The starting design was a nanobody that met its target, a fluoroacetyl-CoA-specific thioesterase-like domain-containing protein from Desulfobulbus sp., mainly through its CDR1 and CDR2 loops.

Target sequence: MKHTMPTPVGSEDNQFSEIFQVTPADCISAIDDSLPSLLGTYILVKWMEIVSAKNSNRQLDDRHLTVGERITIEHTGMAVPGEDVTILSVLERQEKRKIYFRLEAVCKGKTIATGTHKRAVLPLKILKRMMADL

Starting nanobody: QVQLVESGGGLVQAGGSLRLSCAASGFNFGLVTMYWYRQAPGKEREWVAAIDLLEDDIEYADSVKGRFTISRDNAKNTVYLQMNSLKPEDTAVYYCYVRMQDEYWGQGTQVTVSA

Backbone model:
């Protein structure tokens, strides 16, 4: 993935991270007991979206929220129960109501995943109207 | 940290025009609604105009509709207030404002409209 950033959105305030401790429920053995207790790729996706949503939410006004549109991840390393994984989310670019993140997961000082994420900034009124039509 | 710096105020005769600017820094300008407020001598601060993240949701106080235009340039982190057909009643200190988790006000710029 190219990472040339045509419109930087700010300073160090664009970075947010959170630490997650791996549990057995976060491992692929929770899908099938014949599999090893290794952190699942889908859990990294979950954590990366959570951290990115928090990253943008602390900067939004109270009339808006974000929803996820795309996430891409390359899972390159392992983590096991009891280990801490740091998820770093960097809000790099905004195009109108679309915001773009660069993602990294780190365990024991080594990168175990990288990725990108796209979210849409929606007015709360618009989302409530969309949900009423379900 | 969050800074809002207004400029463009001054003395103008009734019927004249002024353009105010507010340069913003210390936050992600493209993620917030921006506001103009004003405070006339002896009165409470009152809302004047608001503009959403983009130019697609704009609101004005009734007293300024048709005379004032709010706009923004997200590449320059700046919000503007074009004030036309100014009246002595528009005399006030004009403030740029944003609300995220906290509220932030600029220092204000004086607009004086003489009869």
């Amino acid at each position: 993935m190219k990472h040339t950033m045509p419109t930087p959105v700010g300073s160090e305030d664009n970075q947010f991270s959170e630490i997650f401790q791996v549990t057995p429920a976060d491992c692929i053995s929770a899908i099938d007991d014949s599999l090893p207790s290794l952190l699942g790729t889908y859990i990294l996706v979950k954590w990366m979206e959570i951290v990115s949503a928090k990253n943008s939410n602390r900067q939004l006004d109270d009339r808006h929220l974000t929803v996820g549109e795309r996430i891409t991840i390359e899972h390159t390393g392992m983590a096991v129960p009891g280990e801490d994984v740091t998820i770093l989310s960097v809000l790099e670019r905004q195009e109108k109501r679309k915001i773009y993140f660069r993602l990294e997961a780190v365990c024991k000082g080594k990168t175990i995943a990288t990725g990108t994420h796209k979210r849409a900034v929606l007015p709360l009124k618009i989302l409530k109207r969309m949900m009423a039509d379900l | 940290q969050v800074q809002l710096v207004e400029s463009g105020g001054g003395l103008v005769q009734a019927g004249g025009s002024l353009r105010l600017s507010c340069a913003a820094s210390g936050f992600n300008f493209g993620l917030v609604t921006m506001y103009w407020y004003r405070q006339a001598p002896g009165k409470e601060r009152e809302w004047v105009a608001a503009i959403d993240l983009l130019e697609d949701d704009i609101e004005y106080a009734d007293s300024v509709k048709g005379r004032f235009t709010i706009s923004r340039d997200n590449a320059k982190n700046t919000v503007y207030l074009q004030m036309n057909s100014l009246k002595p009643e528009d005399t006030a200190v004009y403030y740029c404002y944003v609300r995220m988790q906290d509220e932030y006000w600029g220092q204000g710029t004086q607009v004086t409209v003489s009869a």

Numbering runs sequentially along each chain and follows no antibody scheme. In CDR1, the binder's N28, G30 and T33 hydrogen-bonded to the target's Q59, Q94 and D61, respectively. In CDR2, L53 rested on the target's H64 and L54 on its K96 and R97, while D52 and D56 formed salt bridges with R97. All structures and binding changes here were computed, not measured.

The first trial, N28→I, replaced a binder asparagine that hydrogen-bonded to and lay against the target's helical Q59. The change decreased predicted affinity. The variant could not be placed reliably on the target, perhaps because isoleucine has no amide with which to answer the glutamine.

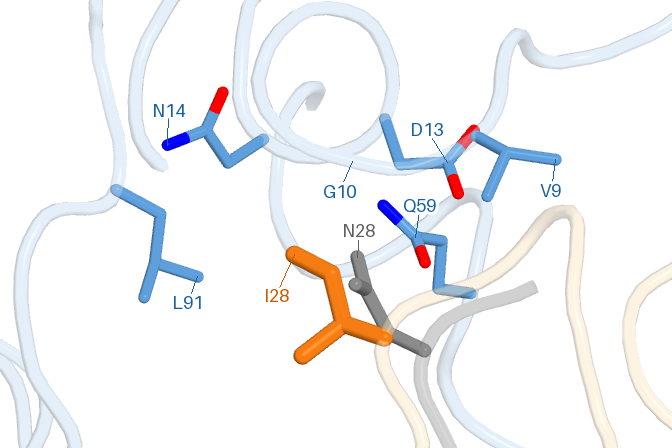
N28→I near the target's N14 and Q59, with the old side chain gray, the new one orange and target residues blue. Here and below, any dashes link polar atoms that lie close in one sampled model; the description keeps to bonds found in a majority of the models.

L54→D put an acid where the binder's leucine had leaned on the target's K96 and R97. Predicted affinity was roughly maintained, and the starting design remained the running best. The pose shifted, and D54 paired with R97 while the binder's D56 let go of it, so one salt bridge probably just replaced another.

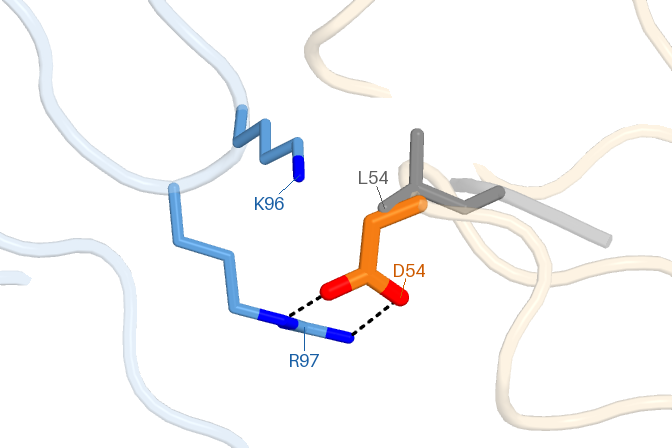
L54→D beside the target's K96 and R97.

G30→D added a side chain where the binder's backbone hydrogen-bonded to the target's Q94. This variant was expected to stick worse than the running best. No dependable pose emerged; aspartate may have crowded a close approach or disfavored a backbone shape that glycine allows.

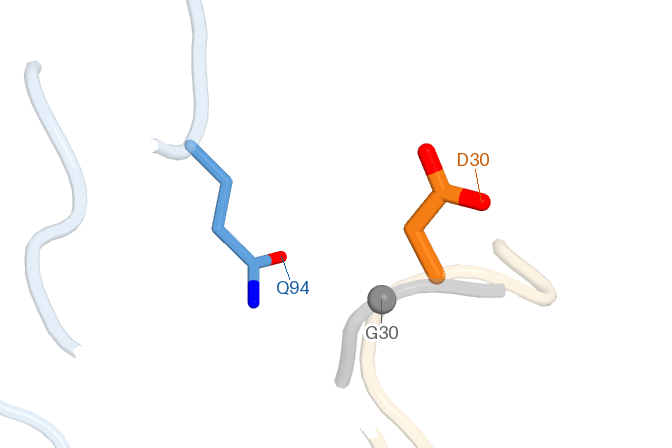
G30→D beside the target's Q94.

N28→F returned to the binder's contact with the target's Q59, this time with an aromatic ring. Predicted recognition was poorer than in the running best. The pose was again uncertain, and since both hydrophobic replacements fared worse, asparagine's hydrogen bonding probably mattered.

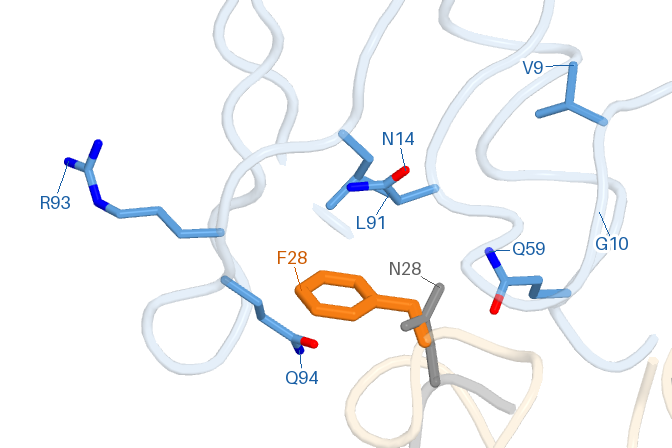
N28→F among target residues including N14, Q59 and L91.

T33→N altered a binder residue that hydrogen-bonded to the target's D61 through both backbone and side chain. The mutation lowered computed affinity. The variant had no convincing placement, suggesting that asparagine, though polar, could not reproduce the geometry of threonine's short hydroxyl side chain.

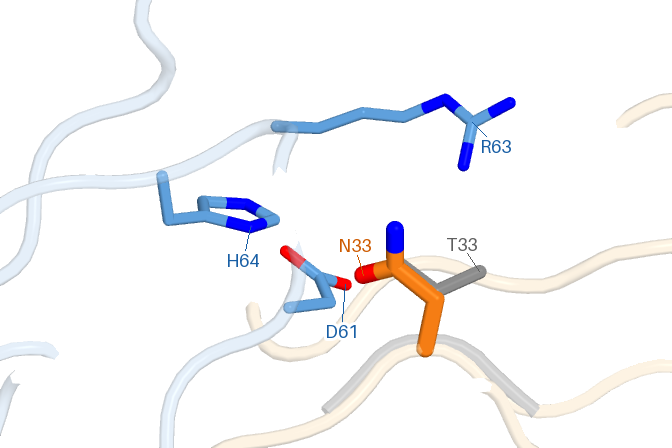
T33→N, laid onto the earlier design's pose, with the target's D61, R63 and H64.

M100→R changed a CDR3 methionine that only grazed the target's Q59, L60 and D61. Predicted affinity increased, and the variant became the running best. The arginine settled against Q59, and later structures also showed it paired with the target's D13, so its reach and positive charge probably both helped.

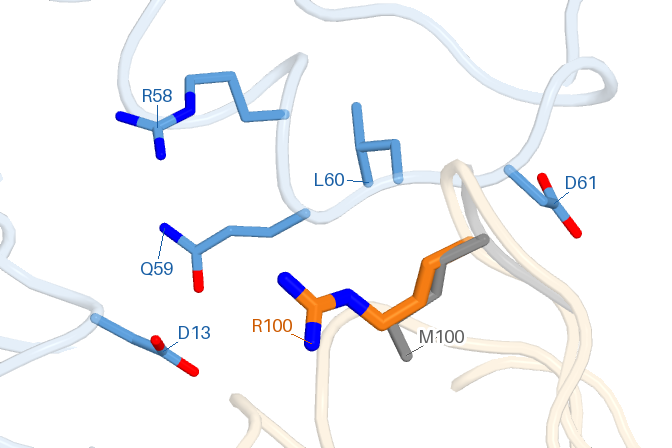
M100→R with the target's D13, R58, Q59, L60 and D61.

F27→Y added a hydroxyl to a binder ring that just brushed the target's D13. The variant was modelled to stick about as well as the running best and was not kept. Tyrosine only skimmed the target's G10 and D13, apparently too peripheral to matter.

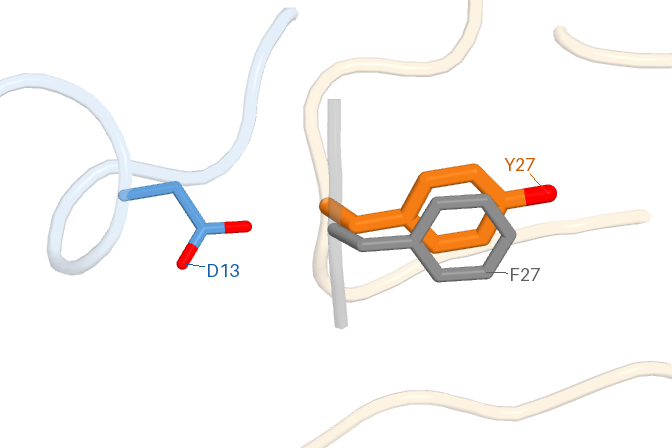
F27→Y near the target's D13.

E55→G removed a CDR2 side chain that had no lasting contact with the target. Predicted recognition improved over the running best, and the mutation was carried forward. Glycine made no steady contact either, so the contacts do not explain the gain; it may have eased the loop's turn.

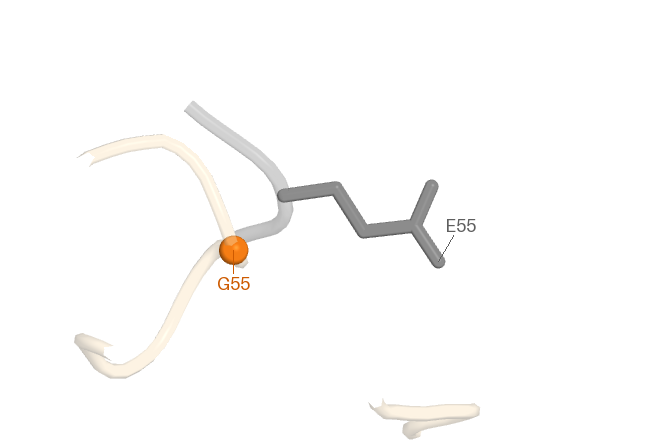
E55→G, with no target residue close enough to draw.

E59→Y replaced a binder glutamate that formed a salt bridge with the target's R63. The change reduced predicted affinity. Tyrosine found no stable partner, and the salt bridges from the binder's D57 and R100 to the target's K125 and D13, respectively, also disappeared. Negative charge here may have supported a wider network.

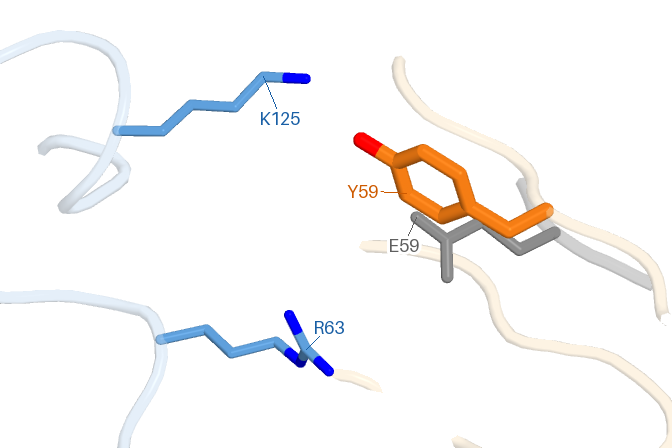
E59→Y with the target's R63 and K125.

D57→S took away the binder acid paired with the target's K125. Computed affinity stayed about level with the running best, which was retained. Serine held no steady contact, and the binder's N28 lost a hydrogen bond to the backbone of the target's G10, so neither interaction seemed essential.

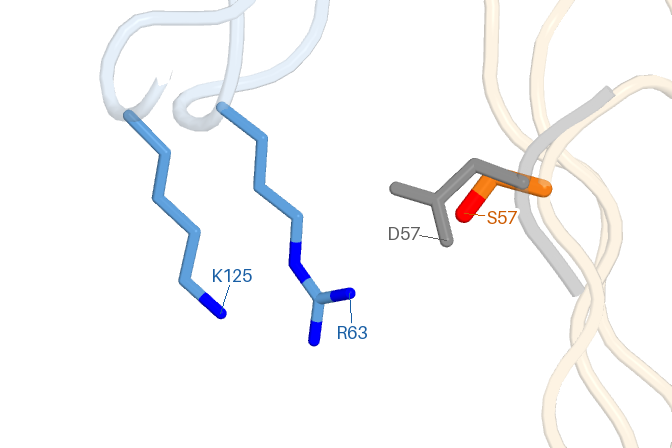
D57→S with the target's R63 and K125.

R99→Y exchanged a CDR3 arginine, salt-bridged to the target's D62, for an aromatic residue. The variant was predicted to stick better and took over as the running best. Tyrosine lay against D62, the binder's V32 met the target's D61, and the binder's R100 and Q101 hydrogen-bonded to the backbone of the target's R58. Although the binder's N28 lost touch with the target's V9 and G10, closer seating of CDR3 plausibly outweighed the losses.

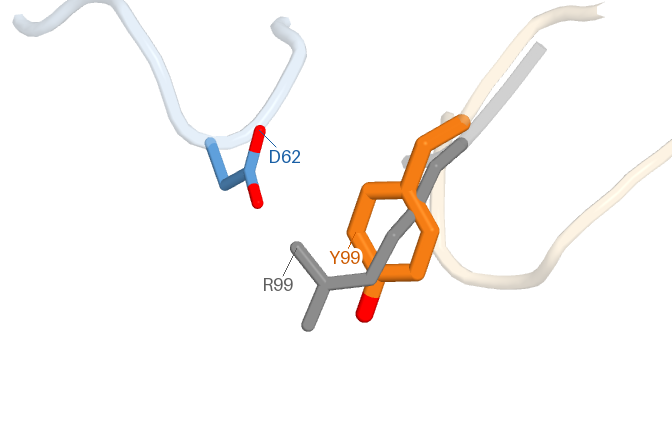
R99→Y beside the target's D62.

D56→Q neutralized a binder acid that paired with the target's R97. Predicted recognition was far poorer than in the running best. Glutamine made no lasting contact and the pose moved. The binder's L53 gained contact with the target's V121, but its V32, Y35 and D52 lost their links to D61, R63 and R97, respectively. Unlike L54→D, this mutation offered R97 no substitute acid, which may explain the difference.

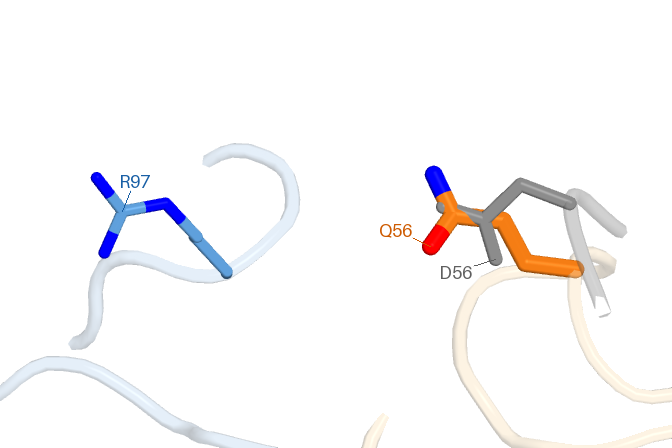
D56→Q beside the target's R97.

D52→M replaced the binder aspartate that hydrogen-bonded to the target's H64 and formed a salt bridge with R97. The change sharply decreased predicted affinity. No reliable pose was found, probably because the longer, nonpolar methionine could supply neither interaction.

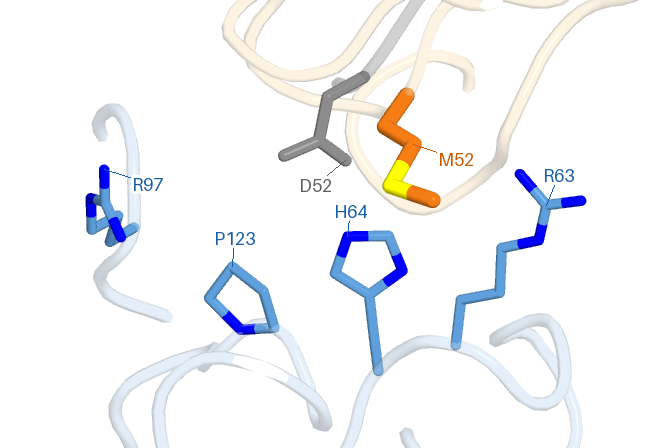
D52→M with the target's R63, H64, R97 and P123.

Y35→D put an acid in place of a binder tyrosine that hydrogen-bonded to the target's R63. Predicted affinity rose, making this the running best. D35 formed a salt bridge with R63, the binder's E59 switched from R63 to the target's K125, and its Y99 gained contact with the target's D61. A charged partner likely suited R63 better than a hydroxyl did.

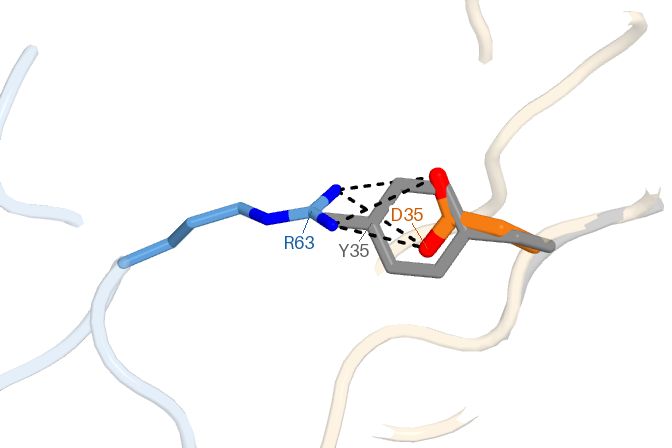
Y35→D beside the target's R63.

F27→L + D102→R changed a binder phenylalanine that by then only brushed the target's V9, and a CDR3 aspartate with no stable target contact. The variant was expected to stick better than the running best, and both mutations were kept. Neither new residue touched the target steadily, and the binder's L31, L53 and R100 lost interactions with the target's I99, R97 and Q59, respectively. The contacts do not account for the gain, and neither mutation can be credited alone.

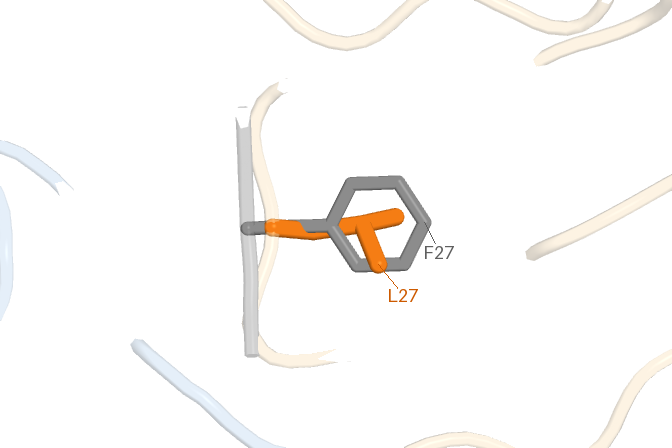
F27→L, with no target residue close enough to draw.

The best design overall thus carried F27→L + Y35→D + E55→G + R99→Y + M100→R + D102→R. It was predicted to bind far better than the start, with a confidently modelled interface.

Final nanobody: QVQLVESGGGLVQAGGSLRLSCAASGLNFGLVTMDWYRQAPGKEREWVAAIDLLGDDIEYADSVKGRFTISRDNAKNTVYLQMNSLKPEDTAVYYCYVYRQREYWGQGTQVTVSA

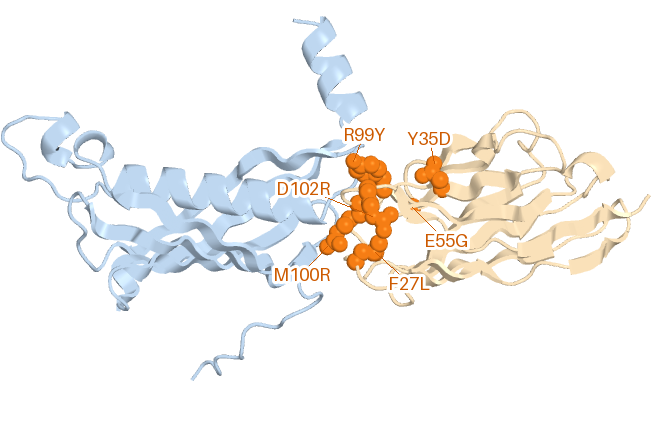
The whole final complex, with the target pale blue, the binder pale orange and the side chains that differ from the start as orange spheres.

Against this target, the predictions favored acids facing the basic residues: the binder's D52 and D56 at the target's R97, D35 at R63, and E59, which ended up at K125. The binder's D57 was more dispensable. In CDR1 they favored small, precisely placed hydrogen-bonding residues, with N28 at the target's N14 and Q59, G30 at Q94, and T33 at D61. In CDR3 they favored tyrosine at 99, lying on the target's D61 and D62, and arginine at 100, reaching D13 and the backbone of R58. Leucines at binder positions 31, 53 and 54 supplied packing, though 54 tolerated an acid, and glycine was preferred to glutamate at 55. The predictions argued against hydrophobic residues at 28, aspartate at 30, asparagine at 33 and tyrosine at 59, and most strongly against neutral replacements for the acids facing the target's R97.